Designing a minibinder against an archaeal SRP19

A lysine, projecting from a loop among other basic residues, marks the binding site on the signal recognition particle 19 kDa protein of a Candidatus Bathyarchaeota archaeon. Every structure and outcome below was computed rather than measured.

Target sequence: MADRVLKRPGKALIWPVNIDLTKTAGQGRKIRRELCVATPKLQEISRAAESLGLEYEVHKDASRPNSWWDKTGYIIVDKRHNSKRKILEMLASEIKRLRSA

Starting binder, 73 residues: GNFRIIYADFRYNNVPEFEYIDYYFELESKKGLVKVDVEQYGEDDFDVYITDGDAKDVNYEEVAKFVIEQINQ

The predicted pose of the binder on its target:
């Protein structure tokens, strides 16, 4: 029972820490720091998803299992043709662009 | 290139509507250390990440193939 891994077809779970250059991989960062942004906010991530035309759901006040004390929330994104890795890179890149605008 | 596992660990995660296994690897290569995360959502459903390390120009596909093979052993 507990060995079953459930798949969410076409969806990716995105936490702010996944693209945060101020965090270690053990804290939840999933891509190299040079591809990340500093201290991304959930609203910035949802705005980036909107700007990129991704379908997404916002889940406020949720914590990662390893960080129950840090209620950053997360978004669920429709992956379409992309891997989660690619989506993280796209979101981080778009946040950088929006911060520079 | 050839990789050798220096450290490996895993953790089961259950978030509402998402259940998956995280794997953590530290690999030795001729180009240096490679740190890799893997998320497994099903028997053939993996997301692989290169998170850190000193190795420059490491081939993502070679790393991913290697760690998935280790998981499937």
């Amino acid at each position: 029972m507990a060995d079953r891994v459930l798949k969410r077809p076409g969806k990716a779970l995105i936490w702010p820490v996944n693209i945060d250059l101020t965090k270690t991989a053990g804290q939840g960062r999933k891509i190299r720091r040079e591809l990340c942004v500093a201290t991304p906010k959930l609203q910035e991530i949802s705005r980036a998803a909107e700007s990129l035309g991704l379908e997404y759901e916002v889940h406020k006040d949720a914590s990662r299992p390893n960080s129950w004390w840090d209620k950053t929330g997360y978004i669920i994104v429709d992956k379409r043709h992309n891997s989660k890795r690619k989506i993280l890179e796209m979101l981080a890149s778009e946040i950088k662009r929006l911060r520079s605008a | 290139g050839n990789f050798r596992i220096i450290y490996a660990d895993f953790r089961y995660n259950n978030v509402p509507e998402f259940e998956y296994i995280d794997y953590y690897f530290e690999l030795e290569s001729k180009k240096g250390l490679v740190k890799v995360d893997v998320e497994q959502y099903g028997e053939d459903d993996f997301d692989v990440y290169i998170t850190d390390g000193d190795a420059k120009d490491v081939n993502y596909e070679e790393v991913a193939k290697f760690v998935i093979e280790q998981i499937n052993q």

That lysine, the target's Lys30, initially formed salt bridges with binder Asp22, Asp37 and Glu39. Binder Tyr49 lay against it and against the target's helical Lys84, Arg85 and Leu88, while binder Phe18 covered a second patch around target Leu13 and Ile76. Each step swapped binder residues in the working design, the best obtained up to that point.

1. With aspartate in place of Glu19, alanine in place of Ile21 and leucine in place of Val58, computed binding went down. No reliable pose emerged. Only Glu19, on the second strand, had touched the target consistently, at Leu6; shortening it, or disturbing the binder's own packing, may have been responsible.

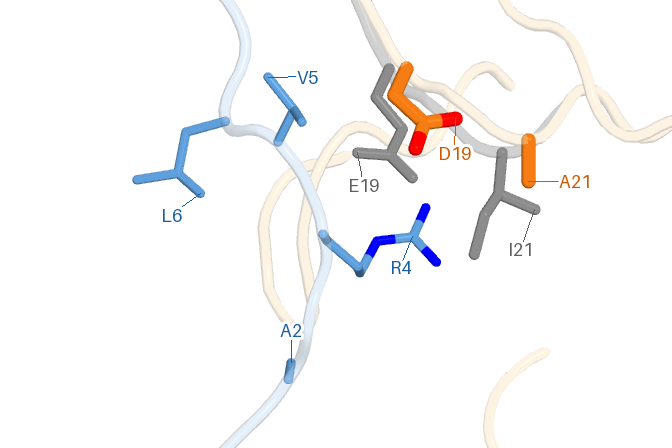
The Asp19 and Ala21 swaps near target Arg4, Val5 and Leu6, with old side chains gray, new ones orange and target residues blue. Dashes in these pictures mark polar contacts in a single prediction; only those that persist from model to model count as bonds in the text.

2. Aspartate in place of Asn59 and lysine in place of Asn72 left the ranking essentially unchanged. Neither position, one in a loop and one in the helix, made lasting contact with the target before or after. The swaps were not kept.

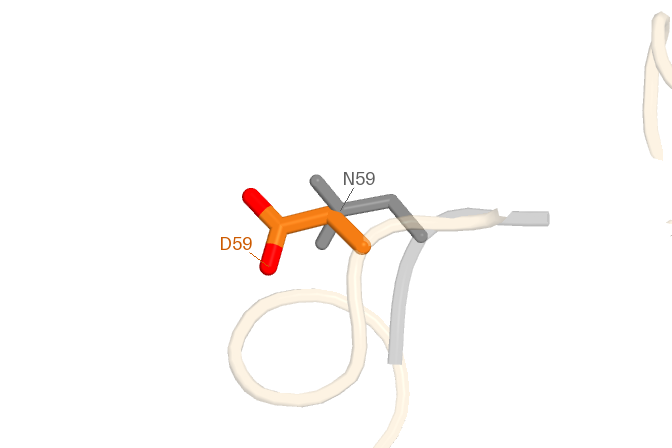
Aspartate in place of Asn59, with no target residue near enough to draw.

3. A variant with glutamate in place of Asn13 and methionine in place of Glu19 scored about level with the working design, which was retained. Position 13, on the first strand, lost a faint contact with target Pro65. Met19 grazed target Arg4 and Val5 instead of resting on Leu6, suggesting that the glutamate's contact was dispensable.

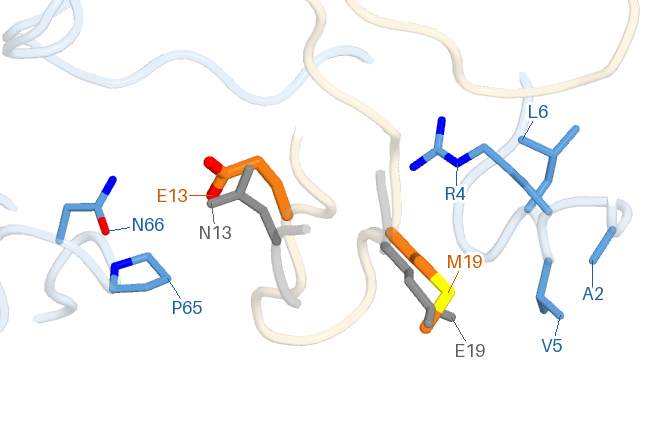
The Glu13 and Met19 swaps, with target Arg4, Val5, Leu6, Pro65 and Asn66.

4. Glutamate in place of Arg11, alanine in place of Thr51 and proline in place of Asp52 were together expected to hurt, and the complex could not be placed with confidence. Arg11 had leaned on target Asn66. On the fourth strand, Thr51 had contacted target Ala25, Arg29 and Lys30, and Asp52 had paired with Arg29. Losing that charge pair, or constraining the strand with proline, could have loosened the hold on this basic loop.

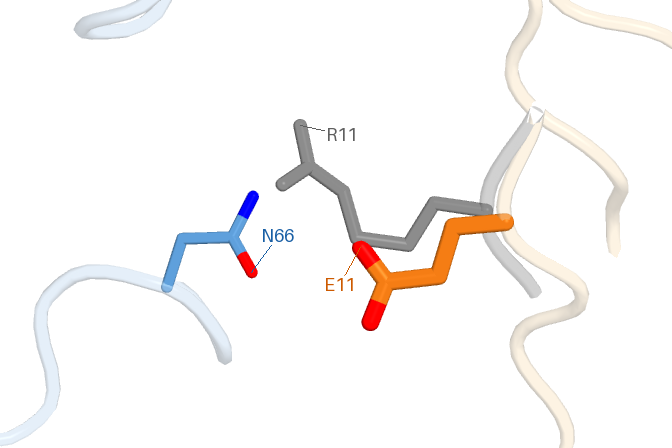
Glutamate in place of Arg11 beside target Asn66, superposed on the earlier pose.

5. The combination of tyrosine in place of Glu17, methionine in place of Phe18 and methionine in place of Asp45 ranked lower. Its pose was uncertain. Glu17, in a loop, had formed a salt bridge with target Arg8, and Phe18, on the second strand, had spanned target Arg8, Lys11, Ala12, Leu13 and Ile76. Since Asp45 had no stable contact, the missing charge pair and ring were the likelier causes.

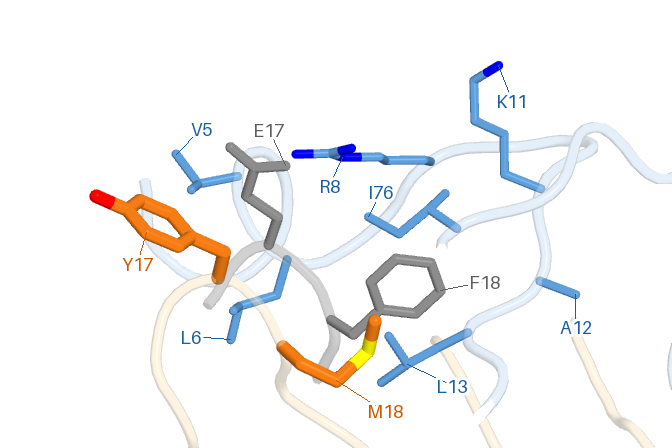
The Tyr17 and Met18 swaps, with target Arg8, Lys11, Ala12, Leu13 and Ile76.

6. Aspartate in place of Glu39, isoleucine in place of Ala55 and phenylalanine in place of Tyr60 were computed to be unfavorable. No dependable complex was predicted. From the third strand, Glu39 had bridged target Lys30 and Lys84, which a shorter acid might fail to do. The other swaps enlarged a loop residue skimming target Arg32 and removed a hydroxyl bonded to target Arg85.

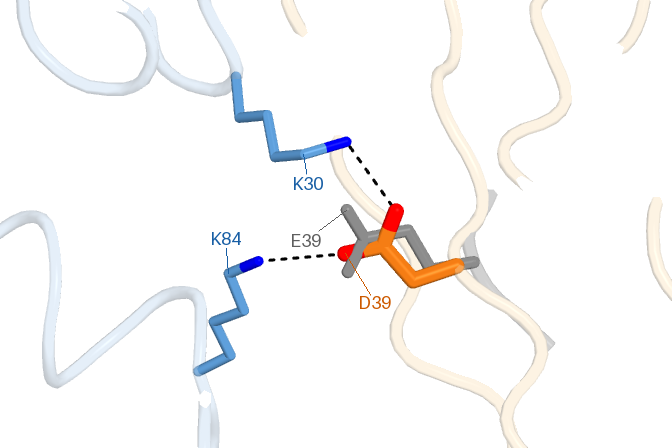
Aspartate in place of Glu39, with target Lys30 and Lys84.

7. With lysine in place of Arg11, phenylalanine in place of Tyr49 and aspartate in place of Asn59, computed binding went up sharply, and this became the working design. Phe49, on the fourth strand, kept tyrosine's contacts with target Lys30, Lys84, Arg85 and Leu88, while binder Asp37 and Glu39 settled against the two lysines. Leucine and the hydrocarbon stems of basic residues may suit a ring with no hydroxyl to bury. No swap was isolated, however: Lys11 gave up the contact with target Asn66, and Asp59 made none.

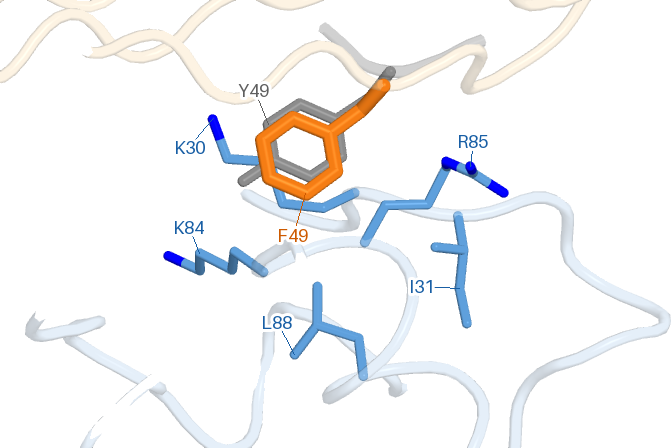
Phenylalanine in place of Tyr49, with target Lys30, Lys84, Arg85 and Leu88.

8. Aspartate in place of Glu17, glutamine in place of Glu19 and valine in place of Glu39 scored far below the working design. The binder docked differently, with Asp17 at target Tyr74, Gln19 at Lys7 and Arg8, and Val39 at Pro65. Valine could not maintain the salt bridges to target Lys30 and Lys84, which had plausibly fixed the orientation.

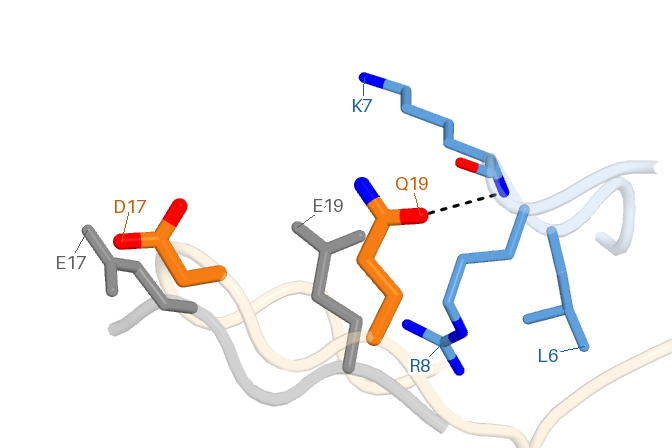
The Asp17 and Gln19 swaps near target Leu6, Lys7 and Arg8, with the old binder superposed on the new pose.

9. Asparagine in place of Asp47 and valine in place of Ala55 were expected to hurt considerably. On the fourth strand, Asn47 kept its hydrogen bond to the backbone of target Lys84, but the salt bridge with Lys79 gave way to a neutral hydrogen bond. Val55 lost the backbone hydrogen bond to target Arg32, and the pose shifted. Either lost charge or added bulk could account for the result.

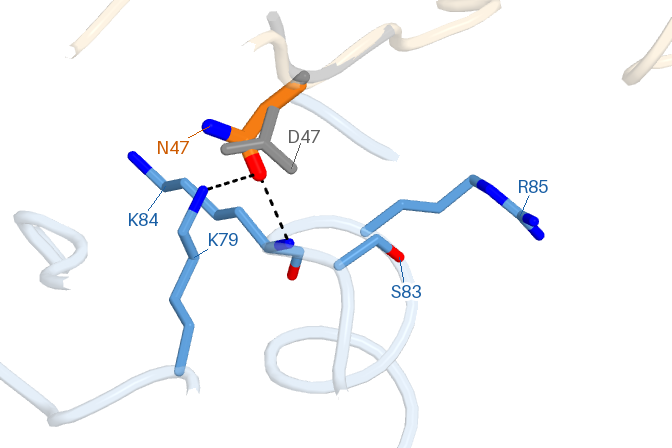
Asparagine in place of Asp47, with target Lys79, Ser83, Lys84 and Arg85.

10. Tryptophan in place of Val15 and leucine in place of Phe49 made little difference to computed binding and were not adopted. Leu49 retained target Lys30 and Arg85 but no longer reached Lys84 or Leu88. On the first strand, the larger residue at 15 added target Pro65 to its contacts with target Trp15 and Arg64, so a gain may have offset a loss.

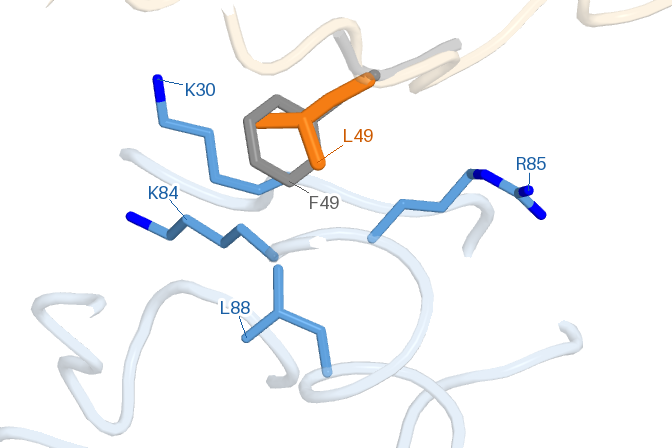
Leucine in place of Phe49, with target Lys30, Lys84, Arg85 and Leu88.

11. Histidine in place of Phe10, alanine in place of Asn14 and glycine in place of Pro16 ranked higher, and all were carried forward. Of these residues in the first strand and following loop, only Ala14 reached the target, brushing Pro65. Binder Val15 newly rested on target Pro65 and Tyr74, perhaps because a more flexible loop let it settle.

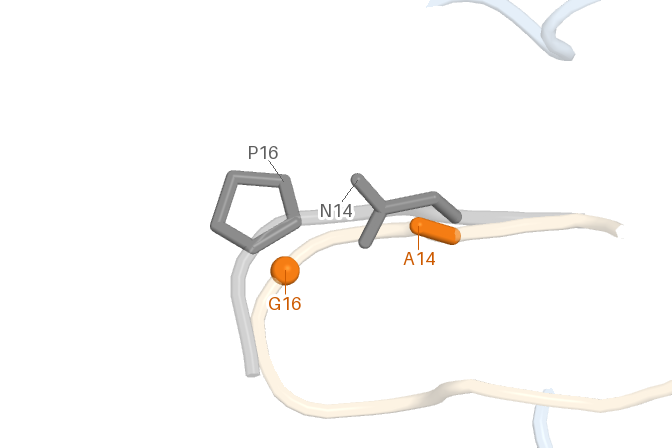
The Ala14 and Gly16 swaps, with no target residue within drawing range.

12. With glutamate in place of Asp47 and methionine in place of Phe49, computed binding went down steeply. No credible pose remained. Asp47 had engaged both target Lys79 and the Lys84 backbone, a geometry that a longer acid might miss. Flexible methionine may also have covered the target helix less well than the ring.

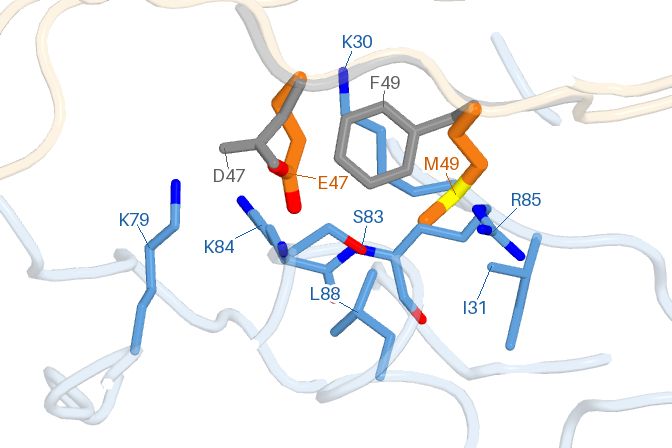
The Glu47 and Met49 swaps superposed on the earlier pose, with target Lys30, Lys79, Lys84, Arg85 and Leu88.

13. Leucine in place of Glu19, proline in place of Asp37 and leucine in place of Phe49 were computed to be highly unfavorable, with no settled pose. Glu19 had rested on target Val5, and Leu49 had been tolerated in step 10. Suspicion therefore fell mainly on Pro37, which removed a salt bridge to target Lys30 and could distort the third strand.

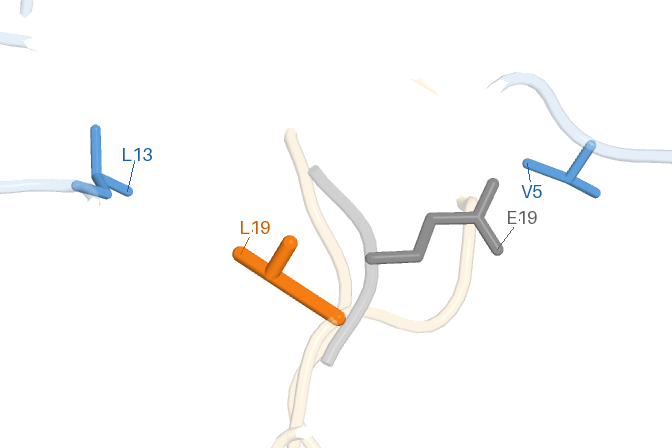
Leucine in place of Glu19 near target Val5 and Leu13, superposed on the earlier pose.

14. Phenylalanine in place of Tyr24 and lysine in place of Asn72 scored above the working design and were kept. Neither the second-strand ring nor the helical residue held a target contact, before or after. Binder Asp37 regained its packing against target Lys30, but the contacts did not otherwise explain the gain.

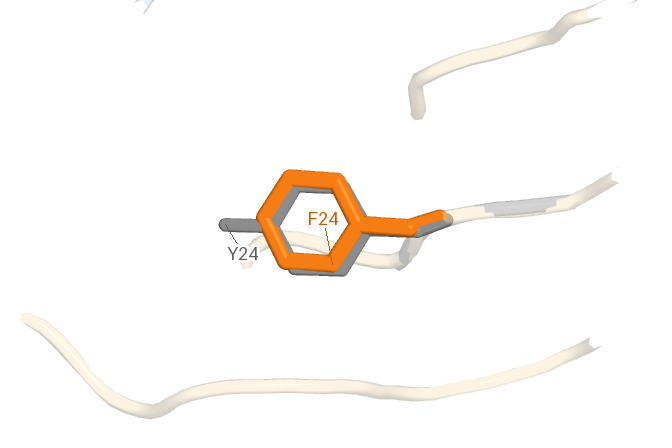
Phenylalanine in place of Tyr24, with no target residue close enough to show.

15. A variant with histidine in place of Glu17 and leucine in place of Phe18 ranked lower. His17 lost the salt bridge to target Arg8, and Leu18 held target Leu13 and Ile76 but let go of Arg8, Lys11 and Ala12. As in step 5, the acid and ring were removed together, so their contributions could not be separated.

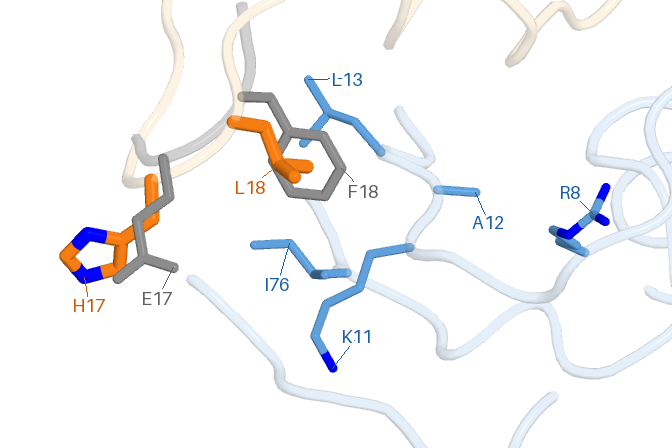
The His17 and Leu18 swaps, with target Arg8, Lys11, Ala12, Leu13 and Ile76.

16. Proline in place of Gly16 and tyrosine in place of Phe49 sent computed binding far down. Both restored residues met the same target partners as those they replaced, although binder Ala55 lost its backbone hydrogen bond to target Arg32. The result agreed with steps 7 and 11, but did not distinguish a stiffer loop from a poorly accommodated hydroxyl.

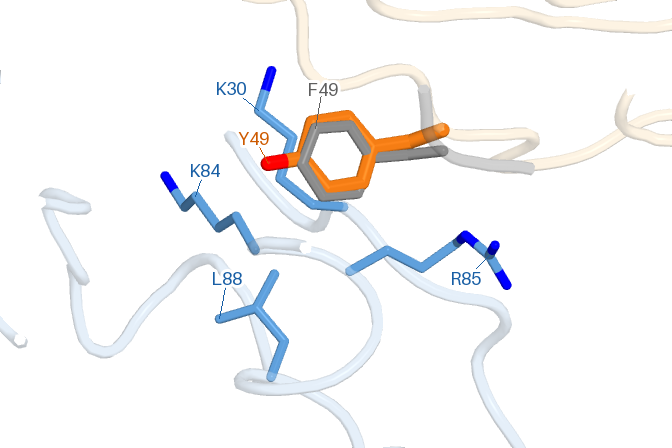
Tyrosine in place of Phe49, with target Lys30, Lys84, Arg85 and Leu88.

17. Tryptophan in place of Glu17 and tyrosine in place of Asp52 scored far below the working design. The salt bridges to target Arg8 and Arg29 disappeared, as did those contacts that joined binder Asp22 to target Lys30 by charge and binder Thr51 to Arg29 by a backbone hydrogen bond. The aromatic rings made almost no contact and apparently could not substitute for the acids.

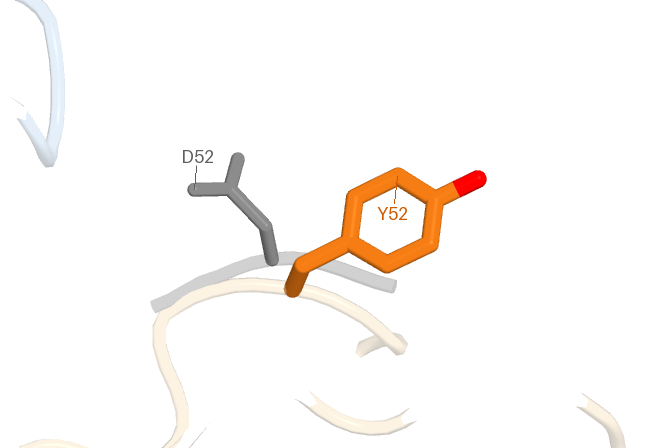
Tyrosine in place of Asp52, with the old binder superposed on the new pose and no target residue in range.

The best design was that of step 14, which combined the swaps of steps 7, 11 and 14. It ranked far above the starting binder and had a confidently predicted interface.

Final sequence: GNFRIIYADHKYNAVGEFEYIDYFFELESKKGLVKVDVEQYGEDDFDVFITDGDAKDVDYEEVAKFVIEQIKQ

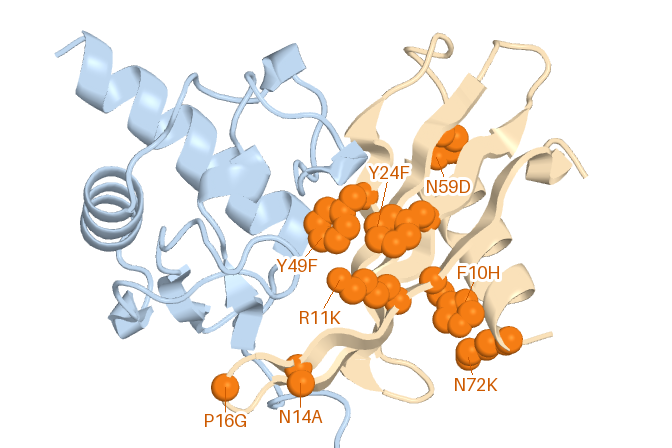
The final complex, with the target pale blue, the binder pale orange and side chains differing from the start as orange spheres.

For this target, the predictions favored a binder with acidic strands and two hydrophobic anchors. Binder Asp22, Asp37 and Glu39 surrounded target Lys30, with Glu39 also reaching Lys84, while binder Glu17, Asp47 and Asp52 paired with target Arg8, Lys79 and Arg29, respectively. Phenylalanine was favored at binder position 18, over target Leu13 and Ile76, and at 49, against target Lys30 and the helix bearing Leu88, where leucine was tolerated in one combination. Small residues suited the margins, with binder Gly16 beside the Val15 contact, Thr51 on target Ala25 and Ala55 at target Arg32.

Because swaps came in groups, these preferences remained inferences. The predictions argued against neutralizing those acids that were tested, changing side-chain length at 39 or 47, introducing proline at 37 or 52, enlarging Ala55, and restoring Tyr49 together with Pro16.